# Mutants of a minibinder against guanylate kinase

The target was guanylate kinase from Desulfotalea psychrophila.

Target sequence: MNKGKLFVISAPSGAGKTTILGRVMANVGRLNFSISHTTRTARPGEQDGVDYHFVEQEDFIEMQEKGIFLESAYVHKNYYGTSREAVMAQLSEGVDVVLDIDVQGATILMESASLPATYIFIAPPDLSVLEERLRKRGSDSEETIKLRMGNAAGEMLSSRKYDYLIVNDDLAQASTLLKSIIWAERAKSRRTPAGLPIKLVVE

Starting binder sequence: QAIKDLDKLFEEIDYLNEEEIKEKFKDLFKKYGADEVLDEYDFDFDGDIDDGPYGESSRMLDRMYRAFKDYAQSQ

This is the structural model for those sequences.
């Protein structure tokens, strides 16, 4: 099997998912974010069909009504959605796909079982570390921090449904663990660490 | 050395707001003469670094990490 694999990754806000993914994605080839559909306009440096499928709102809503999206959301005045067809297109090229979504979206995908995926949850060592990170940022009100901490507790309990748990106590170690999981899944599907088919010659 | 400094910055990002992140990346790129590479990026997280929809912040950091790494290796 030479197709890529879908990795679904969730984490509570402030767990360090963004920094782990930014570091890992830059250092692992043939591993890309999903090419999701969005109604927002492309930013400088973004390309249609590479970063997102940029579509008009009317077209997005039509696709949504036709049941094309595995999951869709309305966020910051724009629609986002990931279609089964778009994910399969990336996978068929032998590229592994990262889908960065919350626990609710991940649970929908788990229960539908319409696409095989590896589910990875990234957690802080404990809630006190998470609270410290949020407070040091200084961008959230006390009320917002309390809301995020309550949501995070529920999300950490939901981590039991995931295939892998990564505790981000040390960024370098957490990043190495994520990379190791990707490499292990590549080996399981008879691929090299670079994501290419293994050609074992027995003569 | 340049990659070690980038990795150290990534250890700090979870504690920083958007403005602090912009300043830290600007300082890092300038230290290694790569400030023109940074000009190609728009630091707009729409609030918290973790709040970007569908991994937008992660995508931005991935592109910046790659750009800096490529520049450092070409020197």

All structures and binding effects described here were predicted by computation, and none was measured.

1. The binder mutant Arg59Trp + Arg63Asp had lower predicted affinity than its parent, the starting design. In helix 3, Arg59 had hydrogen-bonded to target Ser34, Asp51 and Tyr52, while Arg63 formed a salt bridge with target Asp51. The mutant could not be placed reliably, but removing positive charge beside that aspartate was a plausible cost.

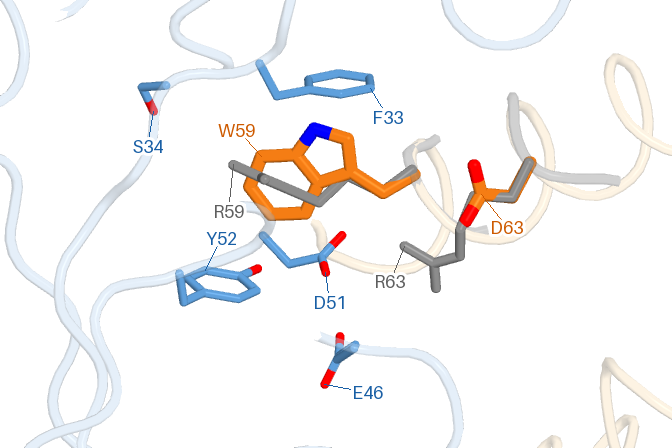
Arg59Trp + Arg63Asp overlaid on the parent's pose near target Phe33, Asp51 and Tyr52, with old side chains gray, new ones orange and target residues blue. Throughout, dashed lines are the polar contacts of just the one model drawn; a bond that most other predictions lack is treated as absent in the text.

2. Asp48Glu gave a predicted loss. This loop aspartate had formed salt bridges with target Arg137 and Arg148, and the mutant's binding position was uncertain. Since the charge was preserved, the longer side chain may have fitted poorly.

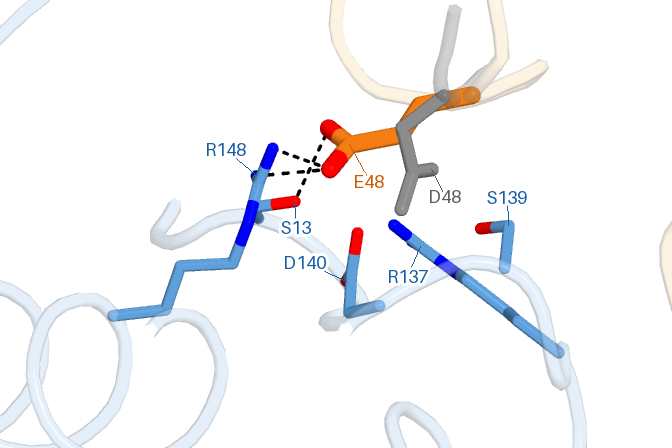
Asp48Glu with target Arg137, Asp140 and Arg148.

3. Asp46Met + Asp48Gln was expected to hurt binding. Binder Asp46 had only grazed target His76, whereas the change at 48 lengthened and neutralized the partner of target Arg137 and Arg148. No dependable complex emerged, and the effects of the mutations could not be separated.

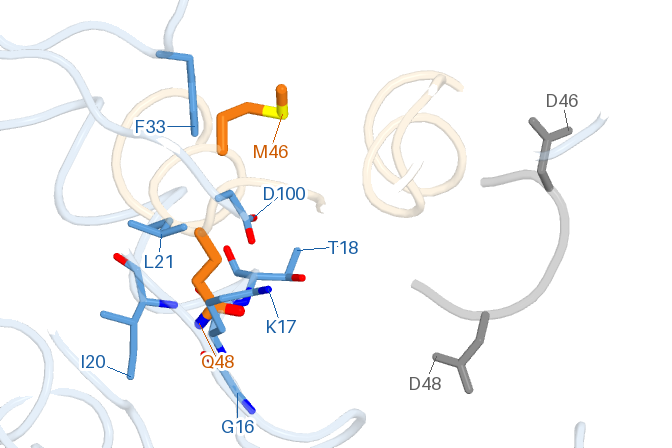
Asp46Met + Asp48Gln overlaid on the parent's pose, with target Lys17, Thr18 and Asp100.

4. Asp44Glu + Ser57Ala produced a large predicted gain and became the parent. Both original residues had made only marginal contact. Loop residue Glu44 now lay against target Arg43, and Ala57 in helix 3 against target Thr18, while binder Tyr54 gained contacts with target Tyr52 and Ala73. Glutamate's reach and alanine's preference for helices may each have contributed, but neither was tested alone.

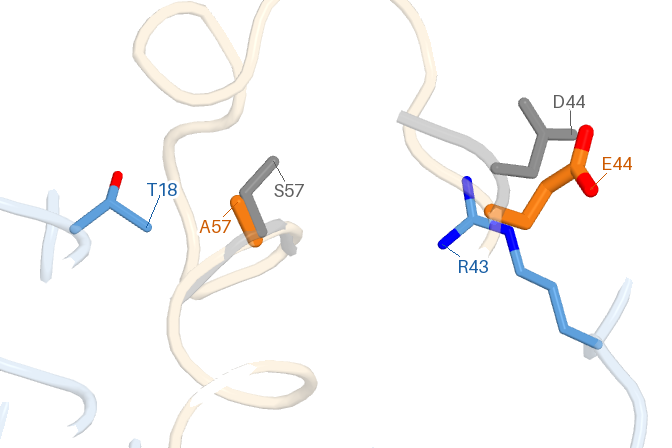
Asp44Glu + Ser57Ala with target Thr18 and Arg43.

5. Tyr15Glu + Ile49Leu was far less likely to bind, by the model. Tyr15 in helix 1 had rested on target Glu132, Arg133 and Lys136, whereas glutamate scarcely reached the lysine. In the loop, Leu49 kept a backbone hydrogen bond to target Thr18 but lost isoleucine's packing there. Either loss of surface contact could have mattered.

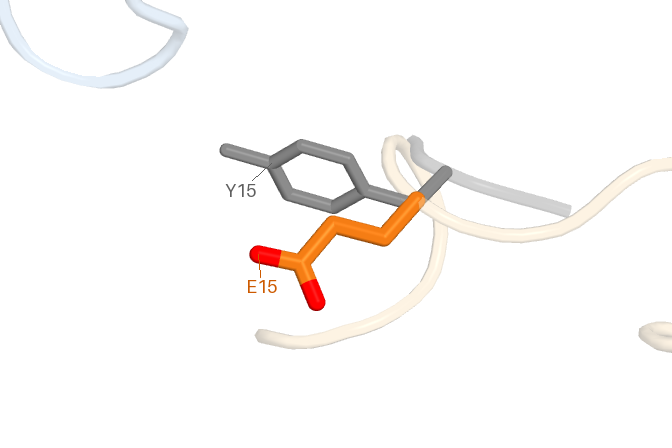
Tyr15Glu with the parent overlaid on the mutant's pose and no target residue near enough to draw.

6. Asp62Ser was predicted to boost binding and was carried forward. This helix 3 position kept its contact with target Gly22 and its hydrogen bond to the backbone of target Ala26, but no longer met target Met25 or Phe33. A small, uncharged residue probably suited this largely nonpolar patch better than a carboxylate.

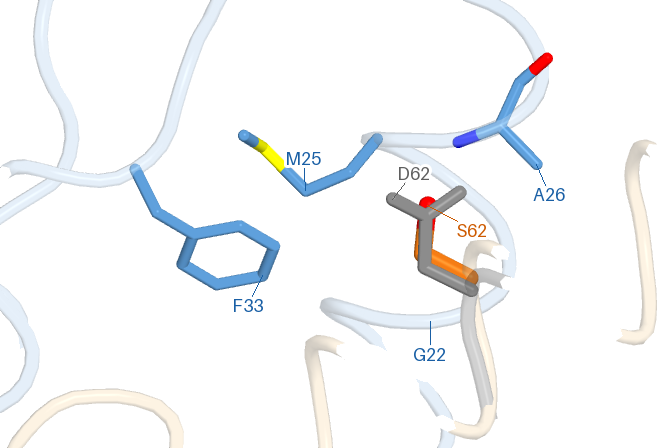
Asp62Ser with target Gly22, Met25, Ala26 and Phe33.

7. Arg59Met left predicted affinity about the same and was not retained. Methionine preserved the packing against target Phe33 but lost the hydrogen bond to the backbone of target Asp51. The aliphatic portion of arginine may therefore have supplied much of its value.

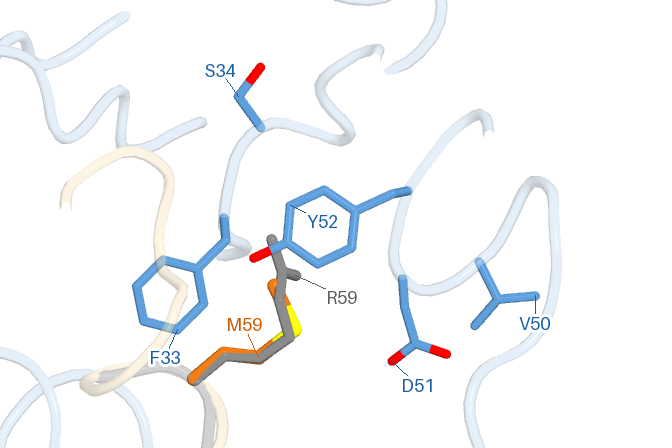
Arg59Met with target Phe33, Asp51 and Tyr52.

8. Phe45Trp made no appreciable difference to predicted binding, and the parent was kept. Either ring at this loop position only brushed target Arg43, so the added bulk apparently found nothing to engage.

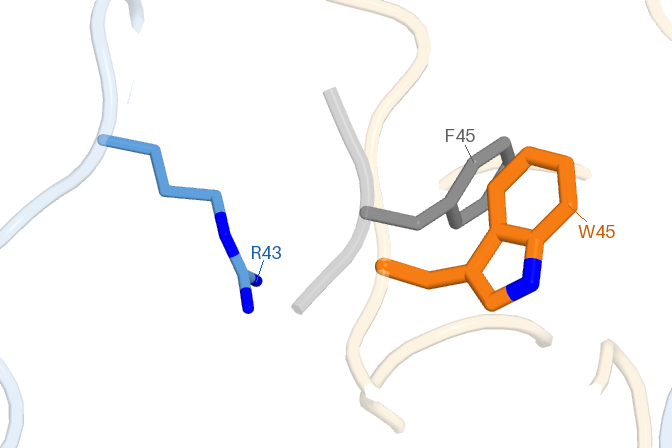
Phe45Trp with target Arg43.

9. Asp7Gln + Tyr65Ser caused a large predicted loss. Gln7 in helix 1 gave up a salt bridge with target Arg23. In helix 3, Tyr65 had covered target Arg23, Ala26 and Asn27, while serine hardly touched the alanine. Both mutations withdrew contacts from the same target helix, and their separate costs were unresolved.

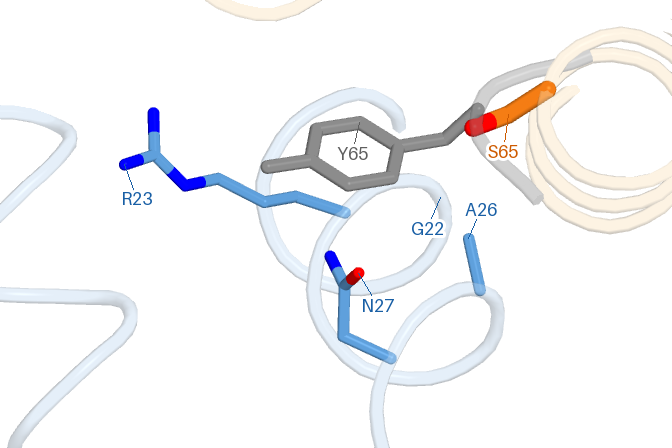
Tyr65Ser with target Arg23, Ala26 and Asn27.

10. Asp46Arg + Ser58Val was predicted to diminish binding. Binder Asp46 had by now formed a salt bridge with target Arg43, and arginine put like charges together instead. Val58 in helix 3 touched target Thr18, Leu21 and Phe33, as serine had. The charge reversal seemed the likelier cause, although it was not isolated.

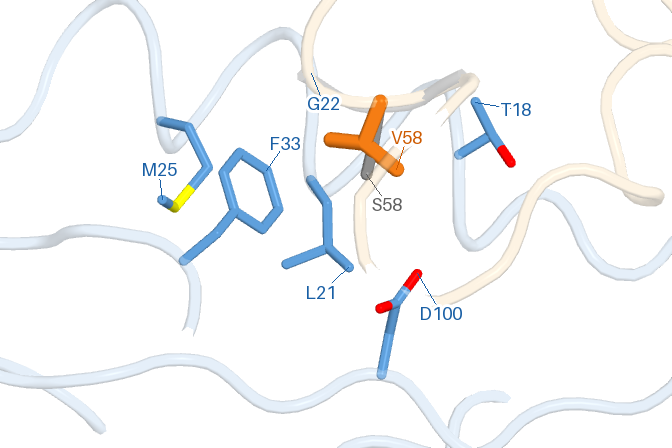
Ser58Val with target Thr18, Leu21 and Phe33.

11. Glu18Lys + Tyr41Asp had higher predicted affinity and became the parent. Neither position, in helix 2 and a loop respectively, contacted the target consistently before or after. Elsewhere, binder Asn17 gained packing against target Arg137 and binder Pro53 against target Ile101, while binder Asp48 lost its salt bridge with target Arg148. These shifts did not clearly explain the result.

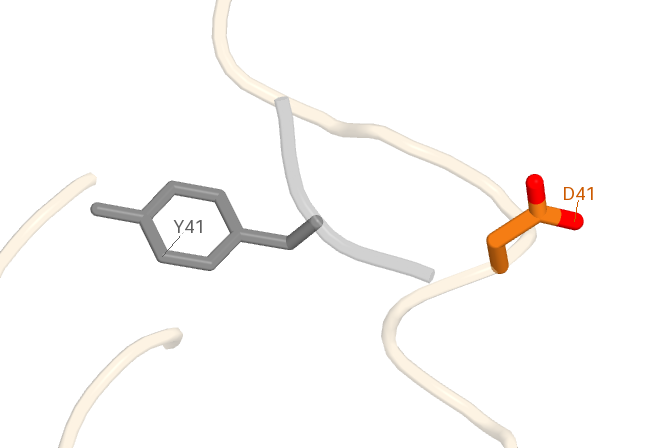
Tyr41Asp with the parent overlaid on the mutant's pose and no target residue within drawing range.

12. With Tyr54Leu, predicted affinity was lower. The loop tyrosine had hydrogen-bonded to target Glu71 and nestled among target Ala73, Val75, Tyr80 and Ile101. Leucine touched only target Asp100, suggesting that the site favored a broad ring with a polar tip over a smaller aliphatic group.

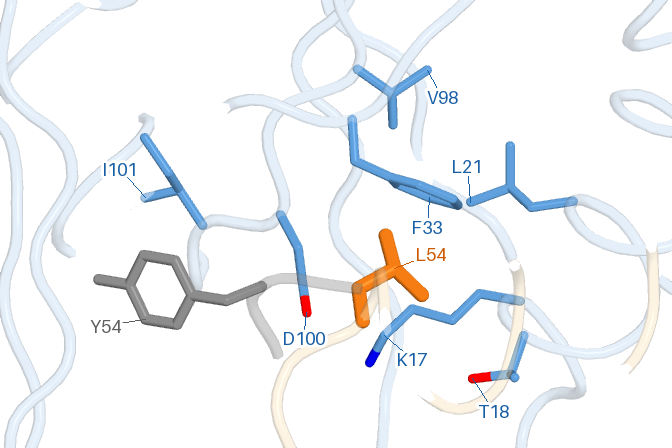
Tyr54Leu with target Lys17, Asp100 and Ile101.

13. Asp46Gly + Asp50Gly was less likely to bind, by the model. Position 46 lost its salt bridge with target Arg43, and position 50 its hydrogen bonds to target Ser13 and Gly14. The glycines may also have loosened the binder loop, and neither could be singled out.

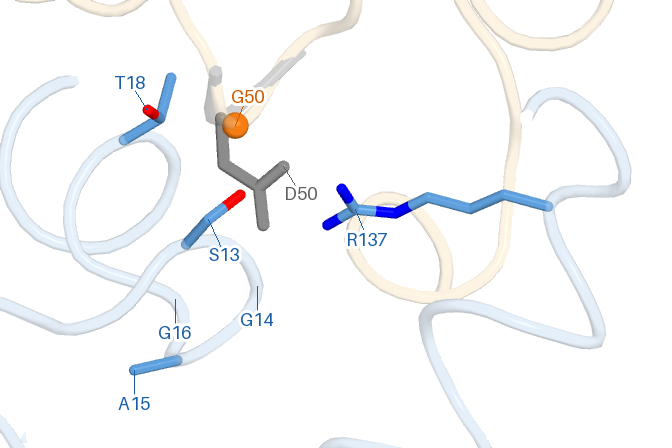
Asp50Gly with target Ser13, Gly14, Thr18 and Arg137.

14. Asp48Asn was predicted to be roughly neutral and was not adopted. In this parent, Asp48 lacked its earlier salt bridges and sat near the like-charged target Asp140. Asparagine hydrogen-bonded to target Ser139 and Asp140, perhaps offset by losses elsewhere, including the backbone hydrogen bond from binder Asp50 to target Ser13.

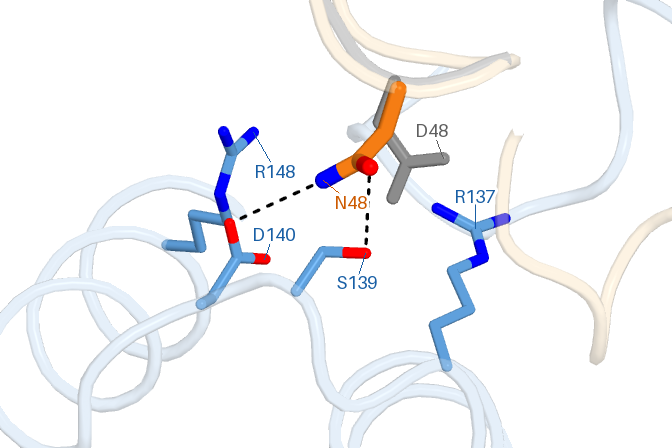
Asp48Asn with target Arg137, Ser139, Asp140 and Arg148.

15. Ser62Ala was expected neither to help nor to hurt, so serine stayed. Alanine lost the hydrogen bond to target Ala26 but lay against target Gly22 and Met25. Small size and lack of charge seemed to matter more here than the hydroxyl.

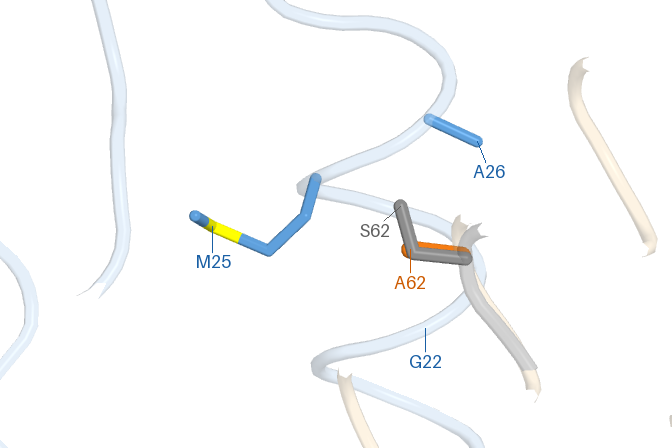
Ser62Ala with target Gly22, Met25 and Ala26.

16. Ser58Asn + Leu61Phe sharply lowered predicted affinity. In helix 3, Asn58 added hydrogen bonds to target Thr18 and Asp100, but Phe61 lost leucine's contact with target Thr19, and binder Ser62 lost its hydrogen bond to target Ala26. One or both larger side chains may have disturbed the seating of the helix.

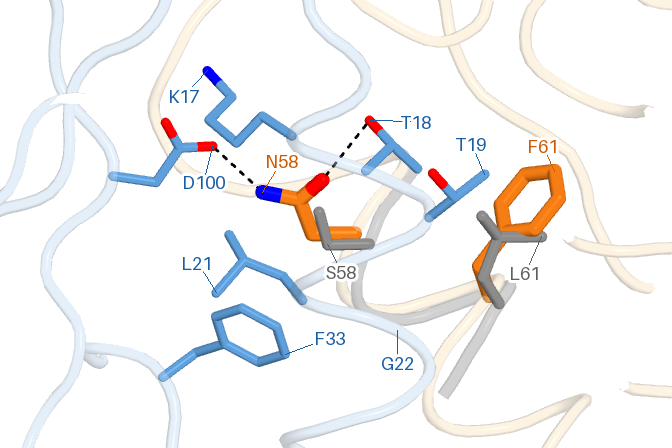
Ser58Asn + Leu61Phe with target Thr18, Thr19, Leu21, Phe33 and Asp100.

The best design overall was mutant 11, which carried Glu18Lys + Tyr41Asp + Asp44Glu + Ser57Ala + Asp62Ser. Its predicted affinity was far higher than that of the starting design, and its interface was modelled with confidence.

Final binder sequence: QAIKDLDKLFEEIDYLNKEEIKEKFKDLFKKYGADEVLDEDDFEFDGDIDDGPYGEASRMLSRMYRAFKDYAQSQ

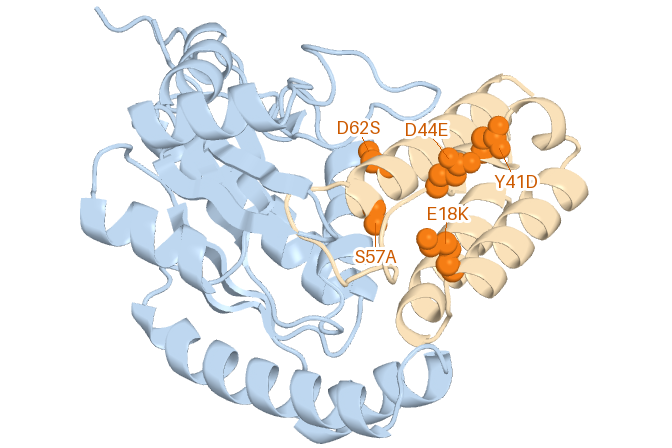
The final complex, with the target pale blue, the binder pale orange and side chains that differ from the start as orange spheres.

The predictions favored a binder that engaged this target through helix 1, helix 3 and the loop preceding helix 3. The clearest single preference was for Tyr54 over leucine beside target Glu71, Tyr80 and Ile101. Paired mutations also supported, less directly, Tyr15 against target Arg133 and Lys136, Ile49 against target Thr18, and Tyr65 against target Ala26 and Asn27. Similar evidence pointed to acidic residues at binder position 7, facing target Arg23, at 44 and 46, near target Arg43, and at 50, beside target Ser13 and Gly14.

Along helix 3, the models preferred a small, uncharged residue at 62 and accepted arginine or methionine at 59 against target Phe33. The best design also had small residues at 57 and 58 and leucine at 61. In the loop, position 48 accepted aspartate or asparagine. The changes to avoid, by these predictions, were lengthening residue 48 and, on the evidence of double mutants, adding bulk at 58 and 61, removing the positive charges at 59 and 63 together, placing arginine beside target Arg43, and replacing the contacting loop aspartates with glycine.